Mutating an antibody Fv against a bacterial DUF1540 protein

The target is a DUF1540 domain-containing protein from bacteria, with this sequence: MACGCGSTNGDGKKICDLVRSKGFEAMPTKVEHTIECTCGKEFKMTQLVQDCPHCGITYAVTPCSSDKKENIASCGENY

The starting antibody, with heavy and light chains each numbered sequentially, is: VH: QVQLVESGGNVVQPGRSLRLSCTASGFTISDAFMHWVRQAPDKGLEWVAIILVVESKKFYADSVKGRFTISRDNSKDTLYLQMNSLRAEDTAVYYCAKRFENTSNSRAMDVWGQGTTVTVSS VL: DIQMTQSPSTLSASVGDRVTITCRASQSIYRMLAWYQQKPGKAPKLLIYKASYLESGVPSRFSGSGSGTEFTLTISGLQPDDFATYYCQQDLNWYTFGQGTKVEIK

Predicted starting complex, target first:
Amino acid sequence: MACGCGSTNGDGKKICDLVRSKGFEAMPTKVEHTIECTCGKEFKMTQLVQDCPHCGITYAVTPCSSDKKENIASCGENY
Amino acid sequence: QVQLVESGGNVVQPGRSLRLSCTASGFTISDAFMHWVRQAPDKGLEWVAIILVVESKKFYADSVKGRFTISRDNSKDTLYLQMNSLRAEDTAVYYCAKRFENTSNSRAMDVWGQGTTVTVSS
Amino acid sequence: DIQMTQSPSTLSASVGDRVTITCRASQSIYRMLAWYQQKPGKAPKLLIYKASYLESGVPSRFSGSGSGTEFTLTISGLQPDDFATYYCQQDLNWYTFGQGTKVEIK
């Protein structure tokens, strides 16, 4: 599968919009990640777009970049 | 089995206050995002408020902002809606609802209570 | 301020019919749309989430489709239990419900 993600420059909102526009938001990440949310709680991230189950901050990552935790970006609350 | 039961609906005059309760069973209320949704007589549904797992995170529809407060008591697994400065247009059946947990990243509401009726009239 | 508009407001149908209800969003909501069923005097019941995923226990005669601004709920082979009011809801930017579509017996 070609990774035509375009440049998001690490902007979480742009990543989220791109992933959703492609219909990939529920696609699994390549690796499960444990996210340390800025709310102080941890959660398991398994999908390309996922809300923190505690504070509702939305996180996103492109399919090609989803193997590395550092590529996961915050999109802000209820994005 | 997961269940929500609302109570506290009454007939009150405009300008008065009322507190609704919603008791949860089959899950821990503080582990879920919880909502209030209302439905005026013979009308559609209107979202009112949400409280997140992080208790300080609360959000309201513009129609109730500044007048209604959502809260919970974790020791009783009970959600509250404090309604102040009530108006005739607040007349509705009030439902509490739980945010859906699923693998498709949905924010929908999967469990609803039966509703409690608030009537604001002279 | 995402507005949701359903059509038709009311439809009459017979048992066995195929029924289609349309929901339009005032701006793109991607697939962030849910459908609810409500019978008189009862709470809404979740049927469909993310435009096309069936909630557990919902009969397979219900299906949802669409993305962006236009969505449909389809009931294939209408049953007596399906006479109810149906609401769409966007869940991208907080929550907005459509005004409802009442499905009545012909």

Every structure and outcome here reflects a computer prediction of the interface, not a laboratory measurement.

The first mutant combines heavy Phe33Leu with light Tyr30Trp/Asn93Asp. Heavy Phe33 rests against target Pro53, His54 and Gly56, light Tyr30 lies against target Arg20 and Ser21, and light Asn93 just grazes target Asn78. The antibody is now predicted to bind far less readily. It cannot be placed reliably on the target, so there are no new contacts to read, and no single mutation can be blamed. The starting design stays.

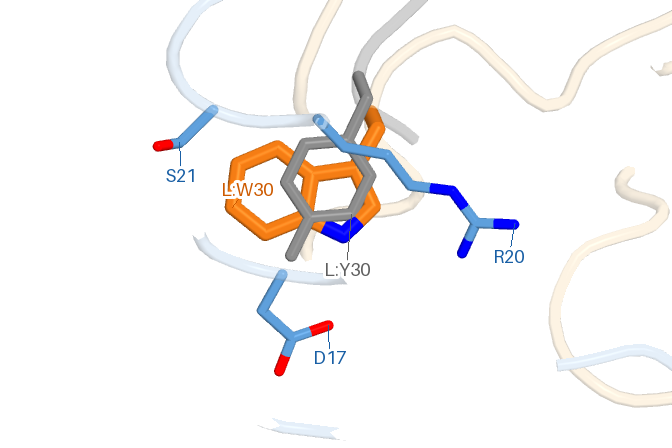
Light Tyr30Trp beside target Asp17, Arg20 and Ser21, with the old side chain gray, the new one orange and target residues blue. Dashes in these pictures mark polar contacts in a single prediction; the text goes by what most predictions agree on, which may be fewer bonds.

Consider heavy Phe33Leu/Arg107Gly with light Lys50Arg. Phe33 again gives up its ring, and light Lys50 has no steady target contact. Heavy Arg107 forms a salt bridge with target Asp51, hydrogen bonds to Thr58 and the Tyr79 backbone, and leans on Asn78, although it also sits near the like-charged target Arg20. Relative to the starting design, predicted affinity is greatly lowered, with no dependable binding position. Glycine cannot supply arginine's side-chain interactions, but the other mutations may contribute too.

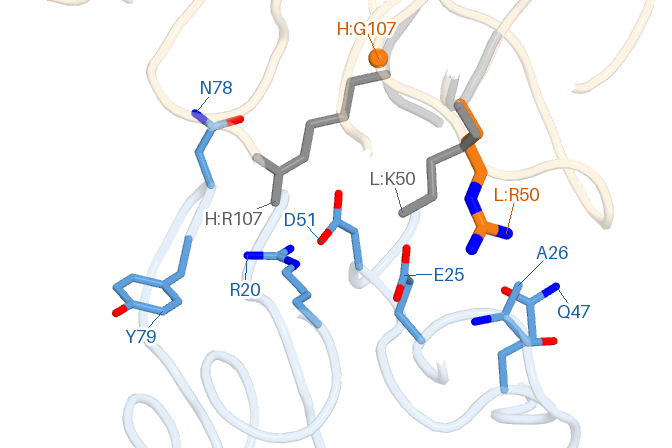
Heavy Arg107Gly and light Lys50Arg, overlaid on the earlier pose, with target residues including Arg20, Glu25, Asp51 and Tyr79.

Heavy Asn105Gly removes a CDR-H3 side chain that touches target Val49 and hydrogen bonds to its backbone. The short version: likely no change in binding. Gly105 makes no steady contact, which suggests that the asparagine's bond is worth little overall, as often happens when water can take its place. The mutation is not kept.

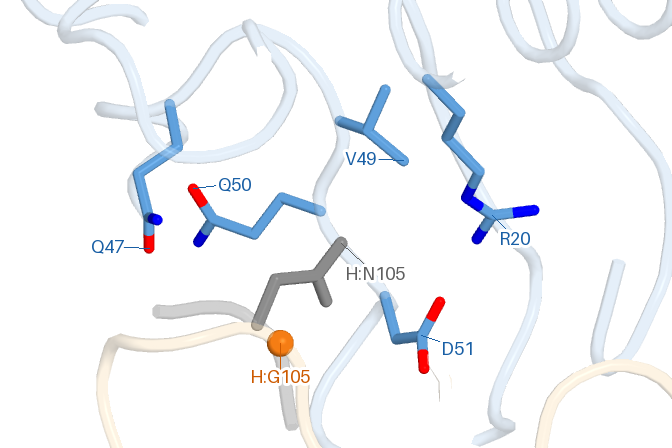
Heavy Asn105Gly near target Gln47, Val49 and Asp51.

Here heavy Arg107Gln is examined alone, at the residue that links target Asp51, Thr58, Asn78 and Tyr79. Predicted binding is severely diminished, and the mutant finds no convincing place on the target. Glutamine can donate hydrogen bonds but is shorter and uncharged, so polarity alone appears insufficient here.

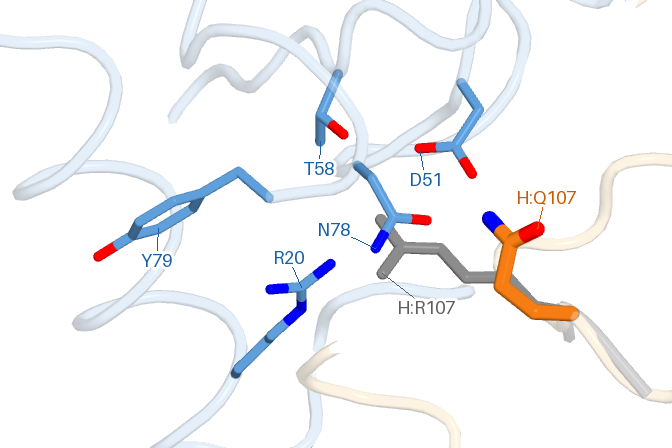
Heavy Arg107Gln, overlaid on the earlier pose, among target Arg20, Asp51, Thr58, Asn78 and Tyr79.

Next comes heavy Lys57Met/Thr103Asp/Asn105Gly. Lys57 forms a salt bridge with target Glu77, the Thr103 backbone hydrogen bonds to target Gln47, and Asn105 meets target Val49. This mutant is expected to bind far less readily, and its position is uncertain. Since Asn105Gly was tolerated alone, suspicion falls on the other two mutations or on the combination. Both make the antibody more negative, which may suit a surface bearing Asp51 and Glu77 poorly.

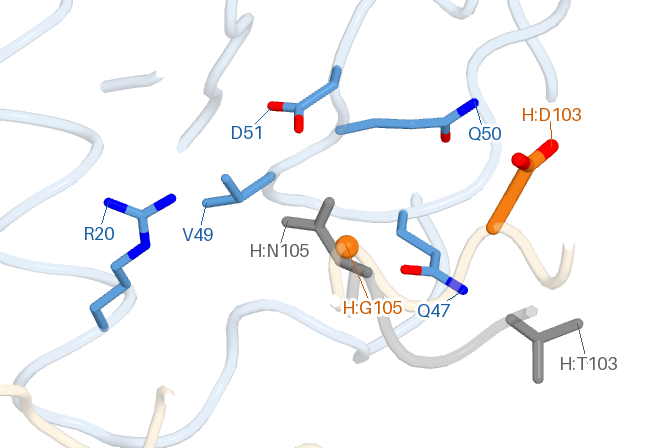
Heavy Thr103Asp/Asn105Gly, overlaid on the earlier pose, near target Gln47, Val49 and Asp51.

Take heavy Arg107Ile, which puts a branched hydrocarbon in place of the partner of target Asp51 and Thr58. Modelled affinity drops far below that of the starting design, and no trustworthy complex emerges. Isoleucine offers neither charge nor side-chain hydrogen bonds, so it probably leaves these polar groups unsatisfied.

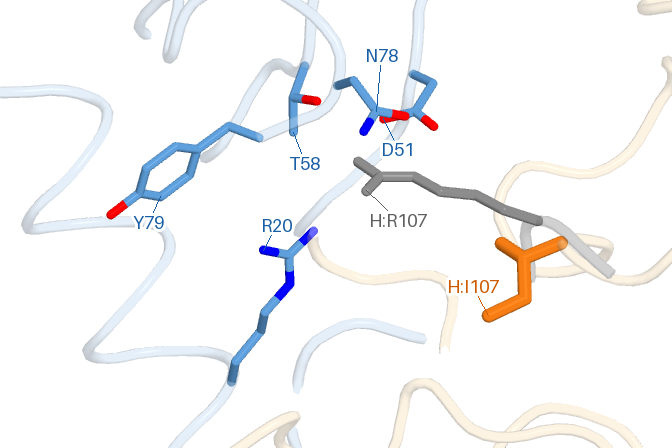
Heavy Arg107Ile, overlaid on the earlier pose, with target Arg20, Asp51, Thr58, Asn78 and Tyr79.

Light Arg31Gly strips a CDR-L1 side chain that only brushes target Arg20, Gly23 and Glu25. In brief, binding is likely unchanged. The glycine has no steady contact, and the arginine seems to have been too peripheral to matter much. The starting design remains the best so far.

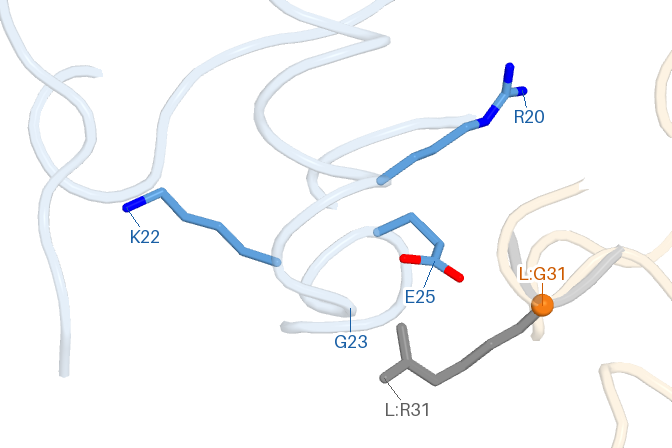
Light Arg31Gly near target Arg20, Lys22, Gly23 and Glu25.

Heavy Phe33Leu is now examined by itself, at the CDR-H1 ring that covers target Pro53, His54 and Gly56. Computed binding is greatly weakened, and the antibody has no well-defined placement. A flat aromatic face can fit against proline, histidine and exposed glycine backbone in a way that leucine probably cannot. This mutation could by itself account for the first two mutants' results, so those say little about their other mutations.

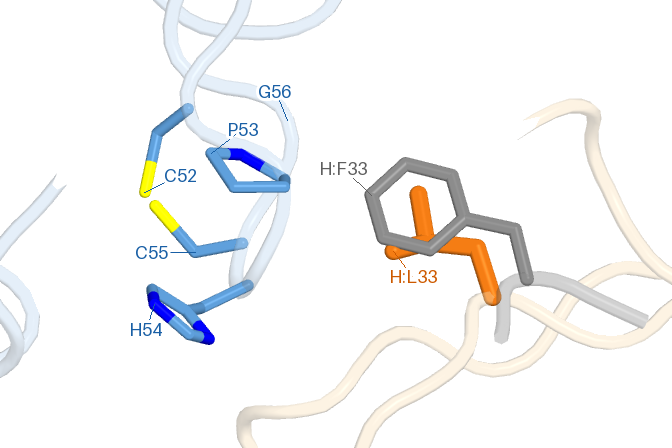
Heavy Phe33Leu against the target stretch from Cys52 to Gly56.

Light Asn93Arg lengthens and charges a CDR-L3 residue that makes only glancing contact with target Asn78. The antibody is now predicted to bind more readily. Arg93 also just grazes Asn78, so the contacts do not explain the gain. Attraction to the nearby acidic groups of the target's C-terminal end is one possibility. This mutant becomes the best design so far.

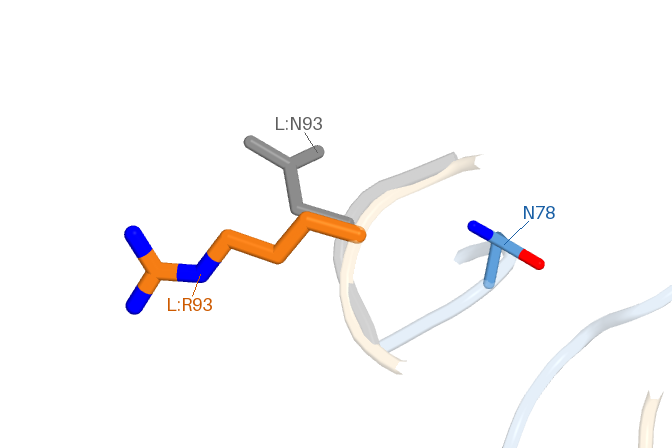
Light Asn93Arg beside target Asn78.

Consider light Arg93Phe, which swaps that arginine, at the edge of target Asn78, for an aromatic ring. Relative to the best design so far, predicted affinity is greatly lowered. Phe93 still skims Asn78, and light Lys50 gains a contact with target Glu25, so again the contacts give no explanation. As arginine outperforms both asparagine and phenylalanine, positive charge may count for more than bulk here. Arg93 stays.

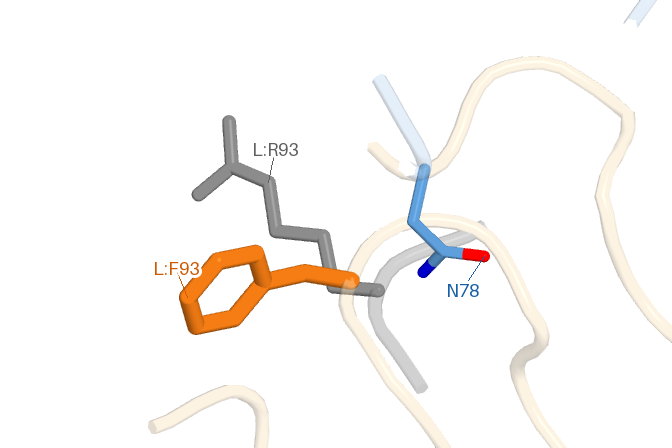
Light Arg93Phe beside target Asn78.

Heavy Arg107Tyr offers a ring and a hydroxyl where arginine engages target Asp51, Thr58, Asn78 and Tyr79. The verdict: likely far worse binding, with no reliable arrangement of the complex. Tyrosine has size and can hydrogen bond, yet it fares poorly, as glutamine and isoleucine did. The inference is that this site needs a positive charge on a long, flexible arm.

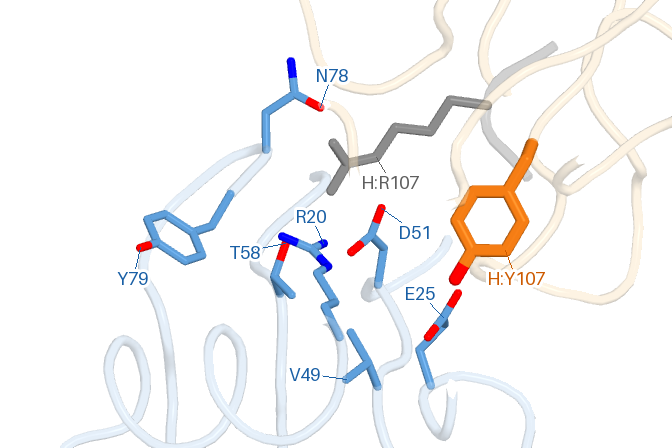
Heavy Arg107Tyr with target residues including Arg20, Asp51, Thr58 and Tyr79.

Here heavy Leu52Lys/Val54Ala/Ser104Thr is examined. In CDR-H2, Leu52 touches target Cys55, while Val54 contacts target Cys39, His54 and Cys55 and shares a backbone hydrogen bond with His54. Ser104, in CDR-H3, scarcely reaches target Gln47. Predicted binding is enhanced. Lys52 keeps the contact with Cys55 and adds a hydrogen bond to its backbone. Ala54 loses some packing but retains Cys55 and the backbone bond to His54, and Thr104 has no steady contact. Elsewhere, heavy Phe59 now meets target Glu77, and light Lys50 meets target Glu25. The lysine's new bond is a plausible contributor, but no mutant separates the three mutations. All are carried forward, with light Arg93, as the best design so far.

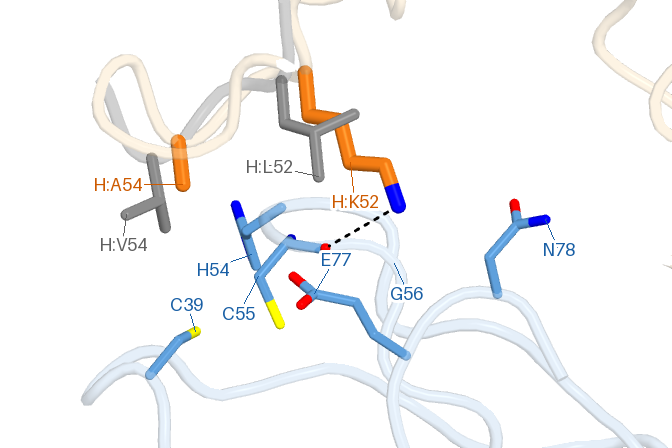
Heavy Leu52Lys/Val54Ala with target residues including Cys39, His54, Cys55 and Glu77.

Another mutant joins heavy Thr103Asp/Arg107Phe to light Leu92Met. Heavy Thr103 bonds through its backbone to target Gln47, heavy Arg107 holds its network around target Asp51, and light Leu92 lies against target Arg20. The antibody is expected to bind far less readily and cannot be positioned with confidence. Given the earlier substitutions, losing Arg107 is the likeliest cause, though the other two mutations are untested alone. None is kept.

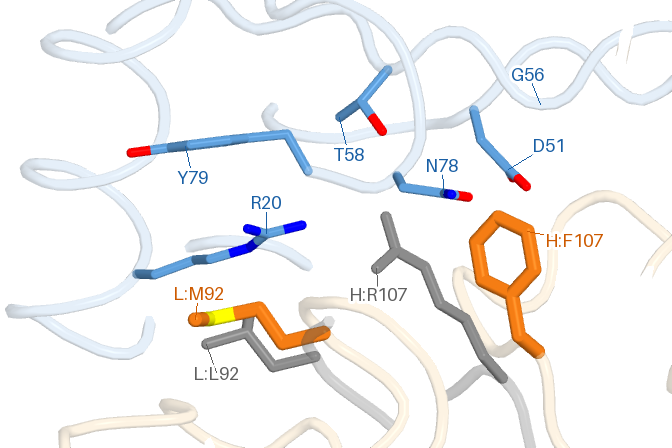
Heavy Arg107Phe and light Leu92Met with target residues including Arg20, Asp51, Thr58 and Asn78.

Take heavy Arg99Tyr/Asn105Phe with light Tyr30Arg. Heavy Arg99 forms its own salt bridge with target Asp51, heavy Asn105 now touches target Glu25 while bonding to the Val49 backbone, and light Tyr30 rests on target Arg20 and Ser21. Modelled affinity falls far below the best design so far, and the binding position is unresolved. Removing a partner of Asp51, adding bulk at heavy 105 or setting a positive charge beside Arg20 could each be responsible. These mutations are dropped.

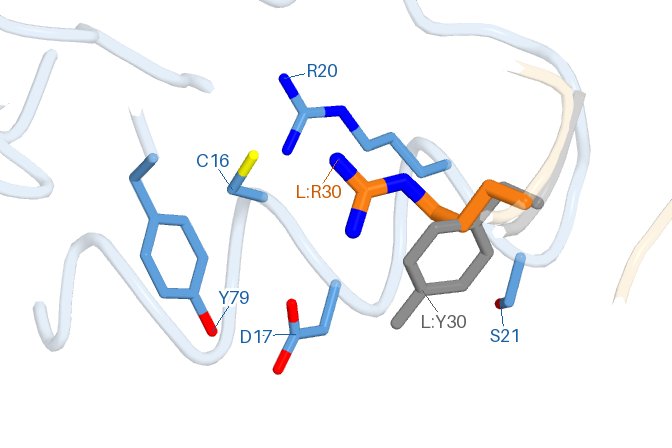
Light Tyr30Arg, overlaid on the earlier pose, near target Asp17, Arg20, Ser21 and Tyr79.

Heavy Glu101Asp shortens an acidic CDR-H3 residue that has no steady target contact. The short version: likely no change in binding. Asp101 also stays clear of the target and preserves the charge, which probably explains the indifference. Glu101 is retained.

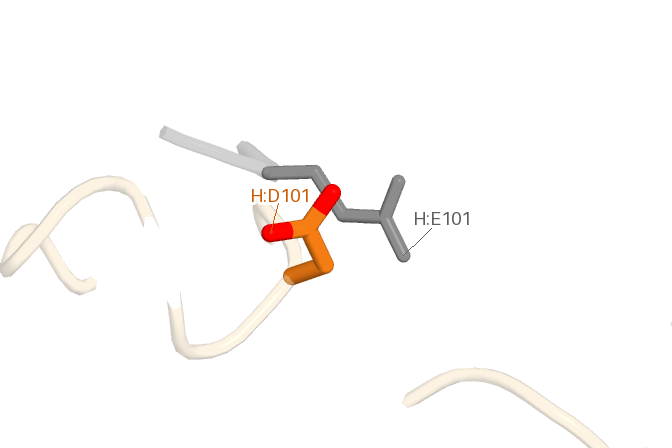
Heavy Glu101Asp, with no target residue close enough to be drawn.

The best design overall carries heavy Leu52Lys/Val54Ala/Ser104Thr and light Asn93Arg, and it is predicted to bind far better than the starting antibody. Its sequence is: VH: QVQLVESGGNVVQPGRSLRLSCTASGFTISDAFMHWVRQAPDKGLEWVAIIKVAESKKFYADSVKGRFTISRDNSKDTLYLQMNSLRAEDTAVYYCAKRFENTTNSRAMDVWGQGTTVTVSS VL: DIQMTQSPSTLSASVGDRVTITCRASQSIYRMLAWYQQKPGKAPKLLIYKASYLESGVPSRFSGSGSGTEFTLTISGLQPDDFATYYCQQDLRWYTFGQGTKVEIK

Its interface is modelled with confidence. In this complex light Arg93 lies against target Tyr79 and hydrogen bonds to it, backbone included, despite the nearby target Arg20. Light Lys50 forms a salt bridge with target Glu25.

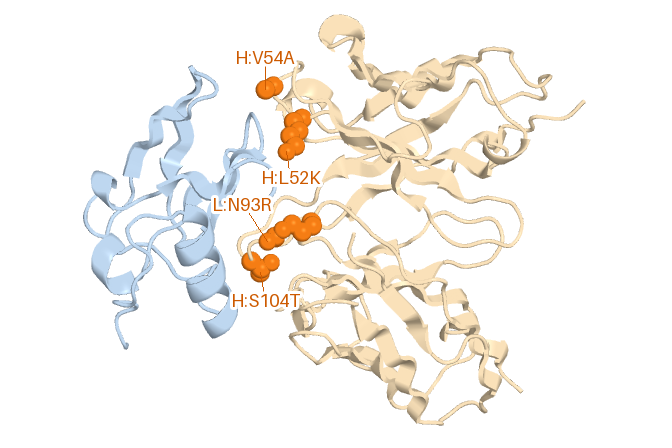
The whole final complex, with the target pale blue, the antibody pale orange and side chains that differ from the start as orange spheres.

The predictions favor two anchors above all: arginine at heavy 107, reaching target Asp51, Thr58 and Tyr79, and the phenylalanine ring at heavy 33, covering target Pro53, His54 and Gly56. They also favor arginine at light 93, near the target's C terminus. The preferred CDR-H2 hydrogen bonds to the backbone of target His54 and Cys55, with lysine at heavy 52 and alanine at heavy 54, though these were tested only together with heavy Thr104.

Heavy Arg99 and Lys57, paired with target Asp51 and Glu77, and light Tyr30, against target Arg20, look worth keeping, but they were changed only in combinations. Heavy Asn105 and light Arg31 can each become glycine, and heavy Glu101 aspartate, with little predicted effect. The changes to avoid, by these predictions, are an uncharged residue at heavy 107, leucine in place of the ring at heavy 33, and phenylalanine in place of the arginine at light 93.